The target was steroid delta-isomerase from Propionibacteriales: MPTRDQVEATVRQYVDAVGRQDLDATVALFAELARQEDPVGTPPNVGREAIRAFFTRANGVPFTTTLTGPLLVTGDHAAVHFTIEVDTGRAEPMVVRVIDLIRVDEDGLIADLRAVVDAG

The starting binder was a 121-residue nanobody: EVQLVESGGGTVQPGGSLRLSCEVSGTPWDSTLVGWDRQAPGKQRELVATIWLEAVTGYADSVKGRFAISRDKDKNTVYLEMNNLKPEDTAVYYCDVYFNDSKTGKVRESWGQGTQVTVSS

The two are predicted to dock like this:
């Protein structure tokens, strides 16, 4: 069982690495066989290779992340709310609101991530 | 070189439906953001719908609940399903892509020629 501090640290590092579009830092936060369903209802990405491919595609356009709402932790699970502002090449960005449900393993790595995504 | 071909416009009665298509070629298209804009006579161009990644979608308030954007990776095509059409939806509809080009940086590739949608009684 990871500690509350480990869970919180991993989740904050994840949102930060994603917002910096730091591909290597982002992938390194996932367990070797992690499962990422992003968004929920789509085929999951399983393992670091698939997860790297996902973030390579996401990083194809510029964006920033901002933590919004509380970071909630129960045991090895967290729920984090953040927004992504995606540069659209237009005057106004695409604002994407995200809640991720994340399970952190005993090594402090993301083992499961499920994203609820709403862009309006 | 990136190419965009819009199709599917036409004339319909109020309350009718149309499905617009945008075929995208010449880019790693699943690394792109695709948008649909429209321009009515005498008005500024407005963003109507966007799709990012697999299924991250956004809509203008004026079309929310009536329009649905989707993509088909196998056909390199983005669709705009337009339902419950109103006279106010009359416009030329354009698609475009926005992506990082490894040679030139951030690139928004241009609008195709557009497809006319006319909603009249």
């Amino acid at each position: 069982m990871p500690t509350r501090d480990q869970v919180e640290a991993t989740v904050r590092q994840y949102v930060d690495a994603v917002g910096r579009q730091d591909l290597d830092a982002t992938v390194a936060l996932f367990a070797e066989l992690a499962r990422q369903e992003d968004p929920v209802g789509t085929p999951p990405n399983v393992g670091r290779e698939a997860i790297r491919a996902f973030f390579t595609r996401a990083n194809g356009v510029p964006f920033t992340t901002t933590l919004t709402g509380p970071l909630l932790v129960t045991g090895d699970h967290a729920a984090v709310h953040f927004t992504i502002e995606v540069d659209t090449g237009r005057a106004e960005p695409m604002v994407v609101r995200v809640i991720d449900l994340i399970r952190v393993d005993e090594d402090g790595l993301i083992a499961d991530l499920r994203a609820v995504v709403d862009a309006g | 070189e990136v190419q965009l071909v819009e199709s599917g416009g036409g004339t319909v009665q109020p309350g009718g439906s149309l499905r617009l298509s945008c075929e995208v070629s010449g880019t790693p298209w699943d690394s792109t953001l695709v948008g649909w804009d429209r321009q009515a006579p005498g008005k500024q161009r407005e963003l109507v719908a966007t799709i990012w990644l697999e299924a991250v979608t956004g809509y203008a308030d004026s079309v929310k609940g009536r329009f649905a954007i989707s993509r088909d990776k196998d056909k390199n095509t983005v669709y705009l399903e337009m339902n419950n059409l109103k006279p106010e939806d009359t416009a030329v509809y354009y698609c475009d892509v926005y992506f990082n080009d490894s040679k030139t940086g951030k690139v928004r590739e241009s609008w195709g020629q557009g497809t006319q949608v006319t909603v009249s009684s």

Numbering runs sequentially along each chain, without a standard antibody scheme. All structures and shifts in binding described here came from computation, not experiment.

The site combined a helical stretch of the target around Phe54 to Gly60, hydrophobic strand residues including Phe63, Ile84, Val86, Met94 and Val96, and a loop from Asp87 to Arg90. The binder's CDR2 lay against the helix and strands, while CDR3 reached target Gly60 to Pro62 and the loop. Binder Asp37 and Asp96 formed salt bridges with target Arg90. This design served as the first running best.

## Candidate 1: D101N/R108E

D101N/R108E appeared to improve predicted binding to the target. In CDR3, Arg108 had sat close to target Arg90, pairing two positive charges. Glu108 made no steady contact, and neither did binder position 101 before or after. Relief of repulsion was a plausible explanation, though neither change was tested alone. Both were carried forward.

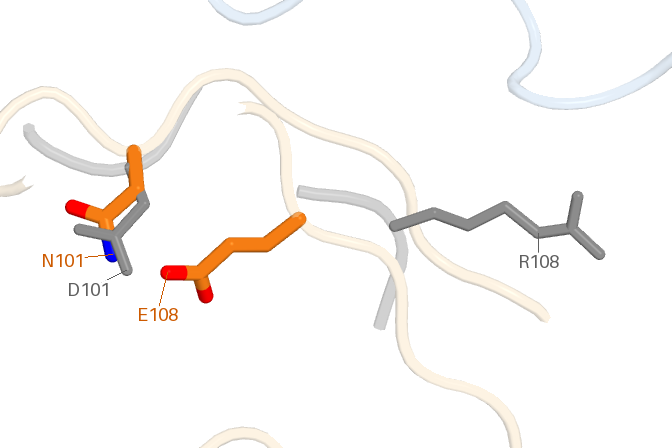
R108E and D101N with the old binder laid onto the new pose, old side chains gray and new ones orange; target residues, blue in other close-ups, are too distant to be drawn. In every panel, a dashed line is a polar contact in that particular model; the text counts only contacts that most of the models share.

## Candidate 2: A55Q/T57L/N100R

With the running best as the baseline, A55Q/T57L/N100R lowered predicted affinity. In CDR2, Gln55 reached target Val117 and Leu57 met target Met94 and Val96, but binder Trp52 lost Val96 and binder Val56 lost both valines. The newcomers may simply have displaced useful neighbors. In CDR3, Arg100 gained a hydrogen bond to target Gln21 while giving up packing against Val61 and Pro62.

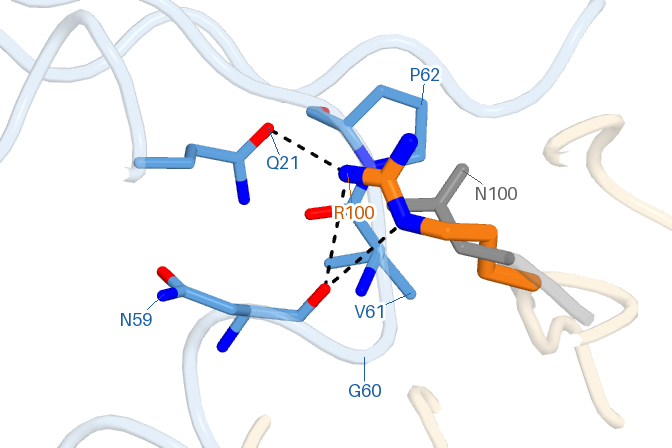
N100R beside target Gln21 and Asn59 to Pro62.

## Candidate 3: L53F/T57W

Predicted binding after L53F/T57W was far weaker. Binder Phe53 touched the same target residues as leucine had (Phe54, Arg57 and Ala58), and Trp57 only grazed target Ala119. Meanwhile, binder Tyr98 lost its hydrogen bond to target Asp87, and binder Asn100 lost one to the Asn59 backbone. The added bulk in CDR2 may have disturbed how CDR3 sat.

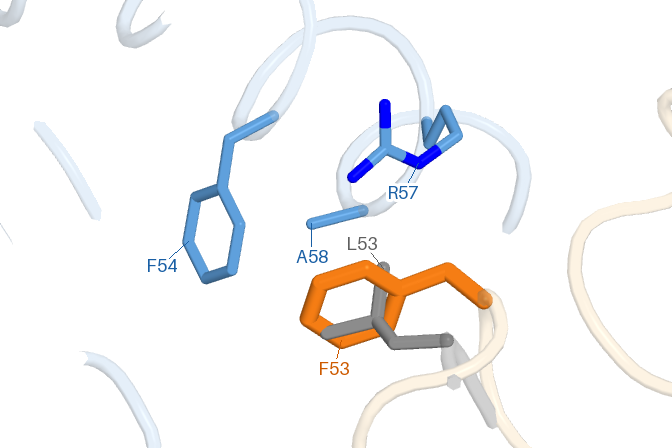
L53F beside target Phe54, Arg57 and Ala58.

## Candidate 4: W52F/E54D

Versus the running best, W52F/E54D was predicted to bind worse. Binder Trp52 had spread its large ring across the hydrophobic patch. Phe52 picked up target Met94 but no longer reached Ala58, Ile84 or Val96, suggesting a less complete fit. Binder Asp54 kept the glutamate's salt bridge with target Arg57, while binder Tyr98 lost its hold on target Asp87 and Gly89.

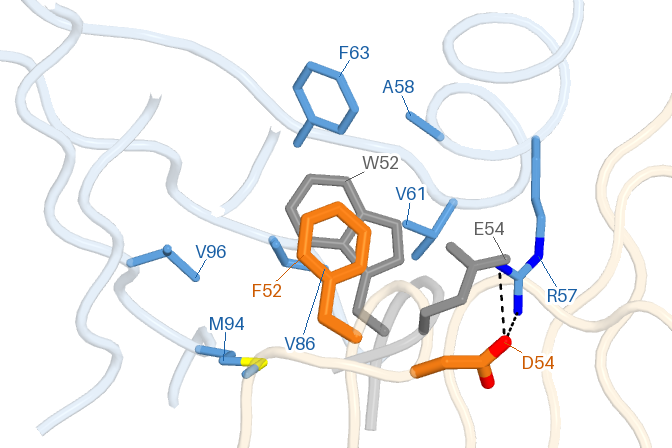
W52F and E54D among target Arg57, Ala58, Val61, Phe63, Val86, Met94 and Val96.

## Candidate 5: W52F/N100R

Against the target, W52F/N100R made for a worse binder in the prediction. Binder Phe52 again fell short of target Ile84 and Val96. Binder Arg100 kept a hydrogen bond to the target's Asn59 backbone but lost the backbone pairing with Gly60 and the surrounding packing. Either change could have been responsible.

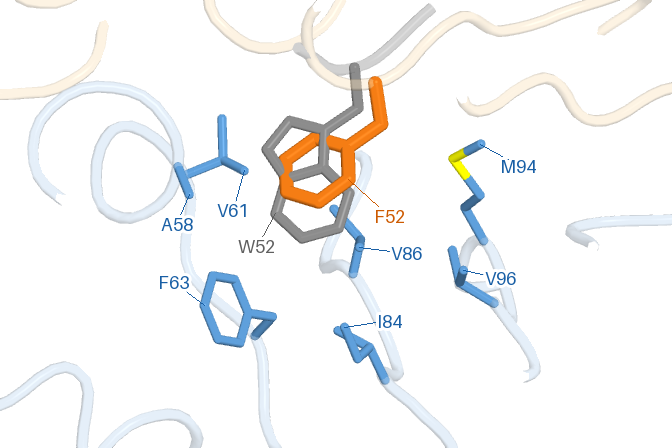
W52F among target Ala58, Val61, Phe63, Ile84, Val86, Met94 and Val96.

## Candidate 6: N100R/E109R

With N100R/E109R in place, predicted binding rose. This time binder Arg100 preserved the bonds to the target's Asn59 and Gly60 backbone while adding one to Gln21. Also in CDR3, Glu109 had only brushed the target loop, whereas Arg109 bonded to the backbone of Thr88 and Gly89 and lay against Arg90.

Arginine's long reach and multiple hydrogen-bond donors may have offset the like charge of target Arg90. Since N100R had also appeared in two losing candidates, its value probably depended on the accompanying changes. This pair joined the running best.

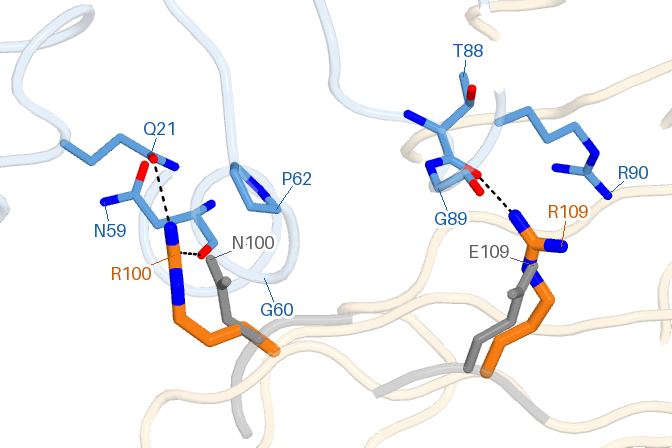
N100R and E109R beside target Gln21, Asn59, Gly60, Pro62 and Thr88 to Arg90.

## Candidate 7: Y98W/R109S

Y98W/R109S appeared to impair predicted binding. Binder Trp98 still packed along the target loop and added Val61, but it bonded to the backbone of Asp87 where tyrosine had engaged the side chain. The short Ser109 made no steady contact, and binder Leu33 left target Thr88. A looser grip on this loop was the likely cost.

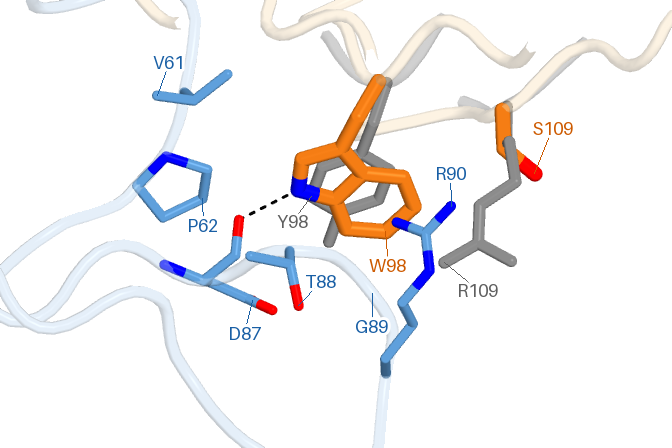
Y98W and R109S beside target Val61, Pro62 and Asp87 to Arg90.

## Candidate 8: D30E/L33Q/V56I

D30E/L33Q/V56I kept predicted affinity at about the baseline set by the running best. In CDR1, Glu30 still touched target Arg57 and Gln33 still touched target Thr88. In CDR2, Ile56 covered target Met94, Val96 and Val117, just as valine had. The unchanged contacts fitted the level result, and the candidate was not adopted.

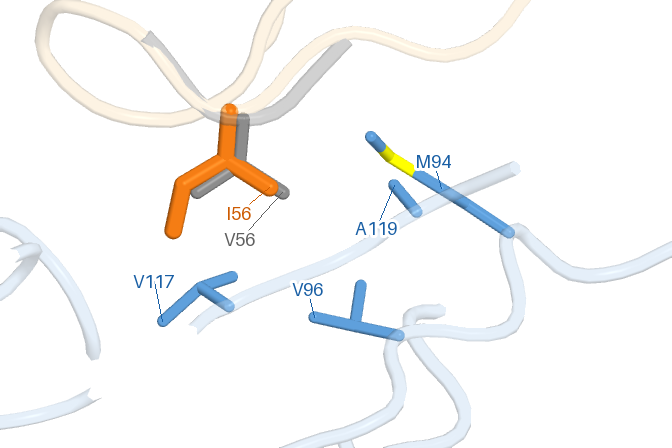
V56I beside target Met94, Val96, Val117 and Ala119.

## Candidate 9: L33Q/V56I/G58K

Predicted binding after L33Q/V56I/G58K was stronger. Binder Gln33 now hydrogen-bonded to the backbone of target Asp87, which a leucine side chain cannot do. Binder Ile56 stayed on target Val96 and Val117, while Lys58 lay against target Met94, probably using a hydrocarbon stem that glycine lacks.

The contrast with candidate 8 pointed toward G58K, although D30E was also absent here. All three changes were carried forward.

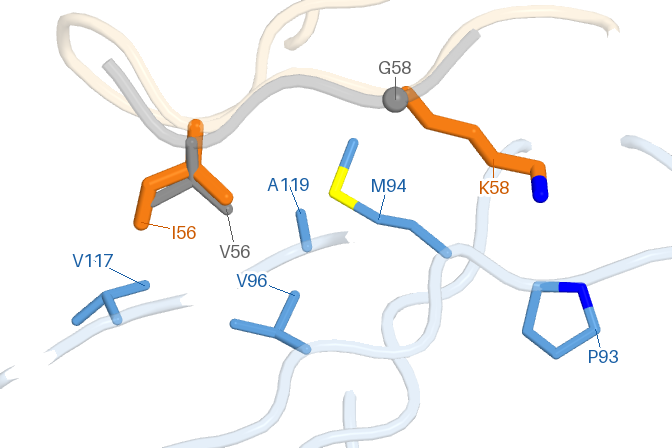
V56I and G58K beside target Pro93, Met94, Val96, Val117 and Ala119.

## Candidate 10: W52F/V107F

Versus the running best, W52F/V107F was expected to bind worse. Binder Phe52 once more missed target Ile84 and Val96, and it lacked the ring NH to keep tryptophan's bond to the target's Ala58 backbone. In CDR3, Phe107 added target Val61 to its Pro62 contact, but binder Gln33 and Arg100 lost hydrogen bonds. The recurring losses suggested that position 52 needed the larger ring.

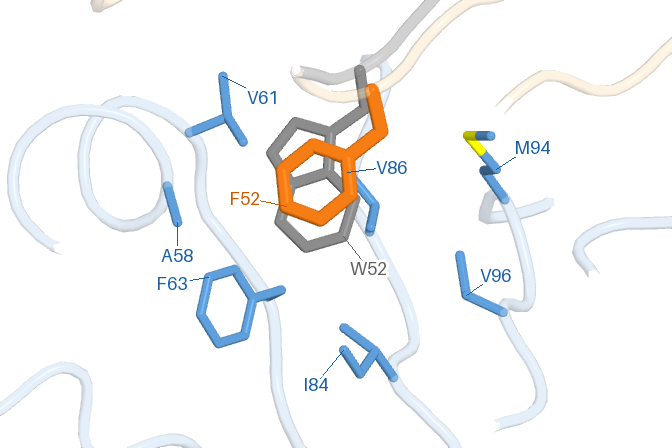
W52F with target Ala58, Val61, Phe63, Ile84, Val86, Met94 and Val96.

## Candidate 11: S31L/T57I

S31L/T57I made for a worse predicted binder against the target. In CDR1, Leu31 lost even serine's faint contact with the target helix, and binder Ile57 remained as marginal as threonine. Neither hydrophobic group found a surface to cover. Binder Gln33 lost its bond to target Asp87, but the contacts otherwise explained little.

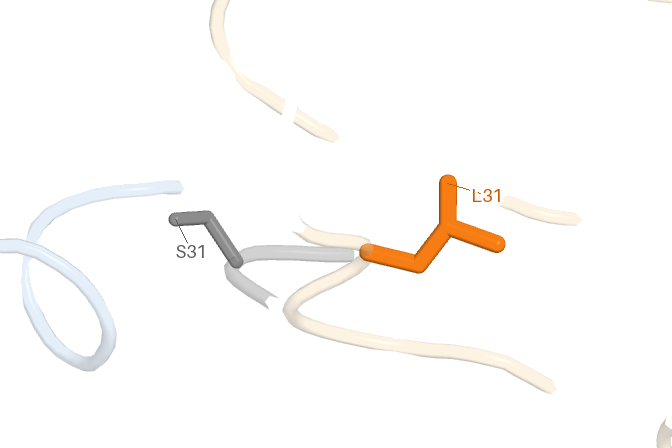
S31L with the old binder laid onto the new pose and no target residue near enough to be drawn.

## Candidate 12: T57F/Y98M

With T57F/Y98M in place, predicted binding fell. Binder Phe57 merely skimmed target Met94 and Ala119. Binder Met98 kept some packing but lost target Gly89 and had no hydroxyl to offer Asp87. Binder Gln33 also let go of Asp87, so the loss of both bonds to that residue may have mattered.

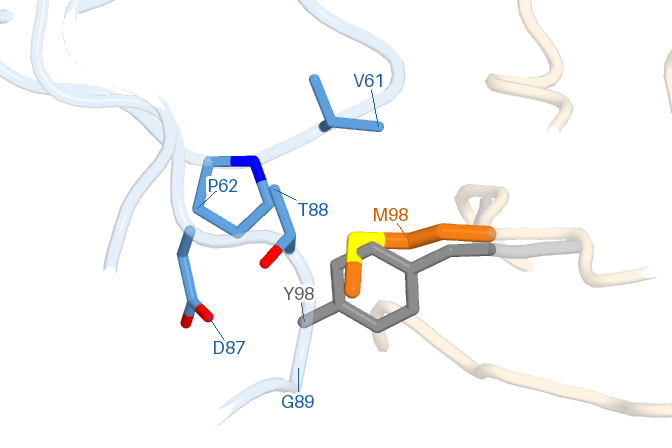
Y98M beside target Val61, Pro62 and Asp87 to Gly89.

## Candidate 13: L53F/F99P

L53F/F99P appeared to impair predicted binding severely. Binder Phe53 again found no new partners, and Pro99 made no steady contact. Binder Gln33 and Tyr98 both lost their bonds to target Asp87, with Tyr98 bonding to target Arg90 instead. Proline restricts the backbone and may have reshaped CDR3, although L53F had accompanied a large drop before.

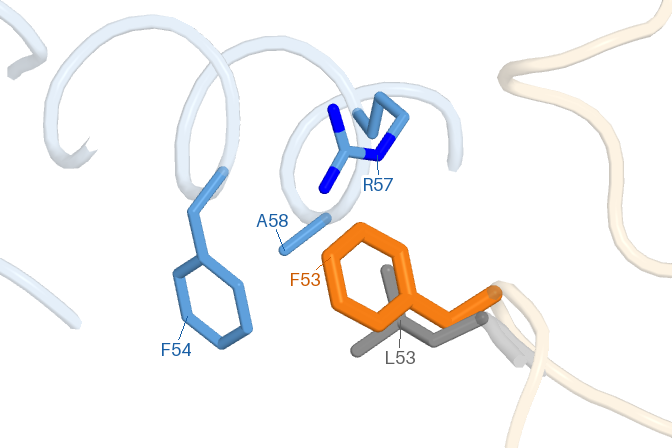
L53F against target Phe54, Arg57 and Ala58.

## Candidate 14: L53F/R100K/R109L

With the running best as the baseline, L53F/R100K/R109L lowered computed affinity. Binder Lys100 retained arginine's hydrogen-bond partners and added packing on target Val61 and Pro62, making it the least obvious culprit. Binder Leu109 could not bond to the target's Gly89 backbone and hardly met the loop. Phe53 kept leucine's contacts but had now appeared in three losing candidates, hinting at a poor fit against the target helix.

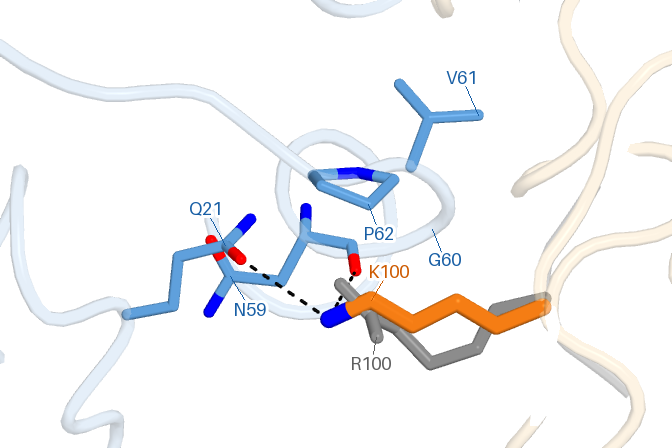
R100K beside target Gln21 and Asn59 to Pro62.

## Candidate 15: S31K/R109Q

Predicted binding after S31K/R109Q was about the same. Binder Lys31 reached target Thr56. Binder Gln109 touched target Gly89 without hydrogen-bonding to it, but it also removed the like charge near target Arg90. These effects may have balanced, suggesting that arginine was not essential at position 109. The running best stood.

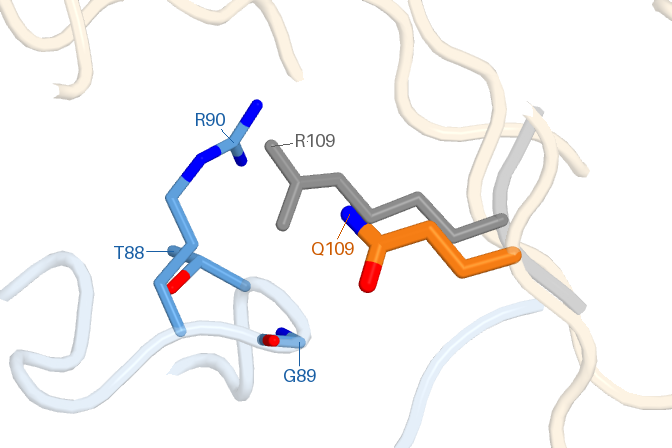
R109Q beside target Thr88, Gly89 and Arg90.

## Candidate 16: W52S/V107I

Versus the running best, W52S/V107I was predicted to bind far worse. The complex could not be placed reliably, so no new contacts could be read. V107I was a conservative swap near target Pro62, whereas W52S removed the ring spanning the hydrophobic patch. The missing tryptophan was the likelier cause.

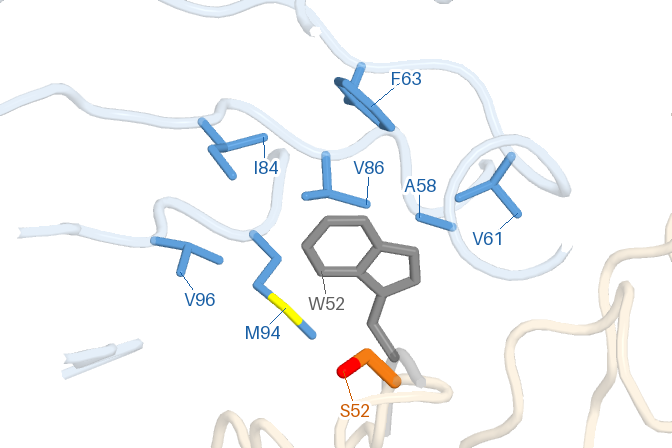
W52S with the variant laid onto the earlier pose, among target Ala58, Val61, Phe63, Ile84, Val86, Met94 and Val96.

## Candidate 17: S31K/I56R

Against the target, S31K/I56R made for an essentially unchanged binder in the prediction. Binder Arg56 preserved the packing on target Val96 and Val117 and added a salt bridge with target Asp38, while Lys31 only grazed the target. Exposed salt bridges compete with water, which may explain the lack of gain. Neither change was kept.

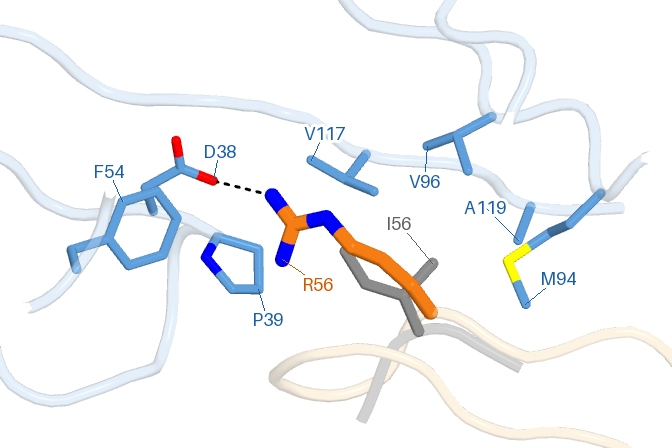
I56R among target Asp38, Pro39, Phe54, Met94, Val96, Val117 and Ala119.

## Candidate 18: S31I/Q33Y

With S31I/Q33Y in place, predicted binding fell sharply. Binder Ile31 made no steady contact. Binder Tyr33 packed against target Val61 and Thr88 but gave up the bond to the Asp87 backbone. Binder Tyr98 also lost target Asp87, and Trp52 lost target Met94. The new ring may have crowded these neighbors.

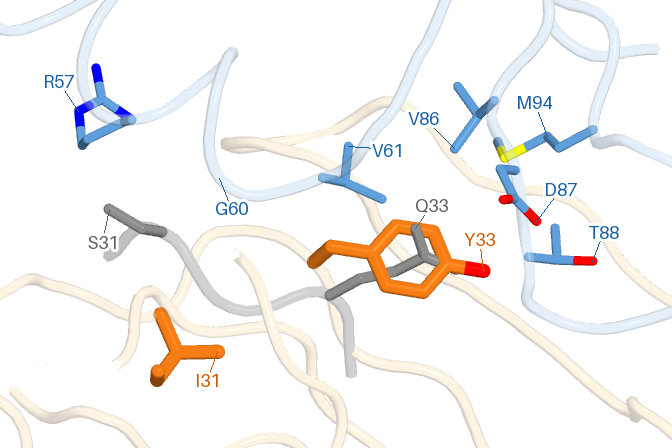
Q33Y and S31I beside target Arg57, Gly60, Val61, Val86, Asp87, Thr88 and Met94.

The best design overall was candidate 9, carrying L33Q/V56I/G58K/N100R/D101N/R108E/E109R. It was predicted to bind far better than the starting nanobody, with a confidently modelled interface.

Its sequence was: EVQLVESGGGTVQPGGSLRLSCEVSGTPWDSTQVGWDRQAPGKQRELVATIWLEAITKYADSVKGRFAISRDKDKNTVYLEMNNLKPEDTAVYYCDVYFRNSKTGKVERSWGQGTQVTVSS

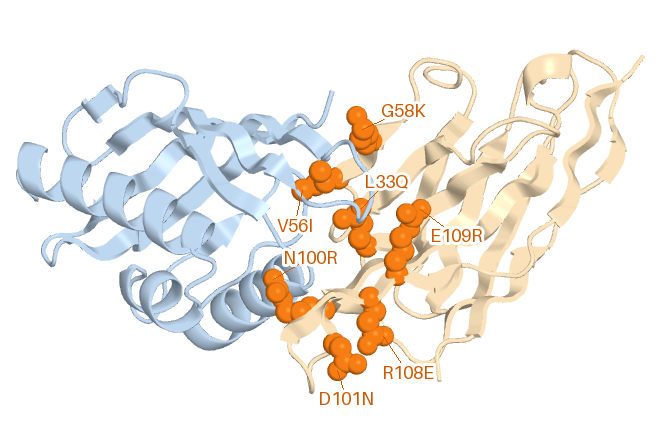
The whole final complex, with the target pale blue, the binder pale orange and side chains that differ from the start as orange spheres.

The predictions favored a hydrophobic core in CDR2. Trp52 covered the target patch around Phe63, Ile84, Val86 and Val96, with Leu53 against the helix and Lys58 on target Met94. Binder position 56 accepted valine, isoleucine or arginine, each able to pack on target Val96 and Val117.

Around that core, they favored hydrogen-bonding side chains. Binder Gln33 and Tyr98 held target Asp87, Arg100 engaged target Gln21 and the Asn59–Gly60 backbone, and a long polar residue at 109 met target Gly89. Framework Asp37 supplied a countercharge for target Arg90.

Because changes always came in groups, the warnings were patterns rather than proofs. The predictions disfavored a smaller residue at binder position 52, phenylalanine at 53, larger hydrophobic groups at 31 or 57, proline at 99 and possibly a positive charge at 108. New contacts did not pay when they came at the expense of the tryptophan's packing or the bonds to target Asp87.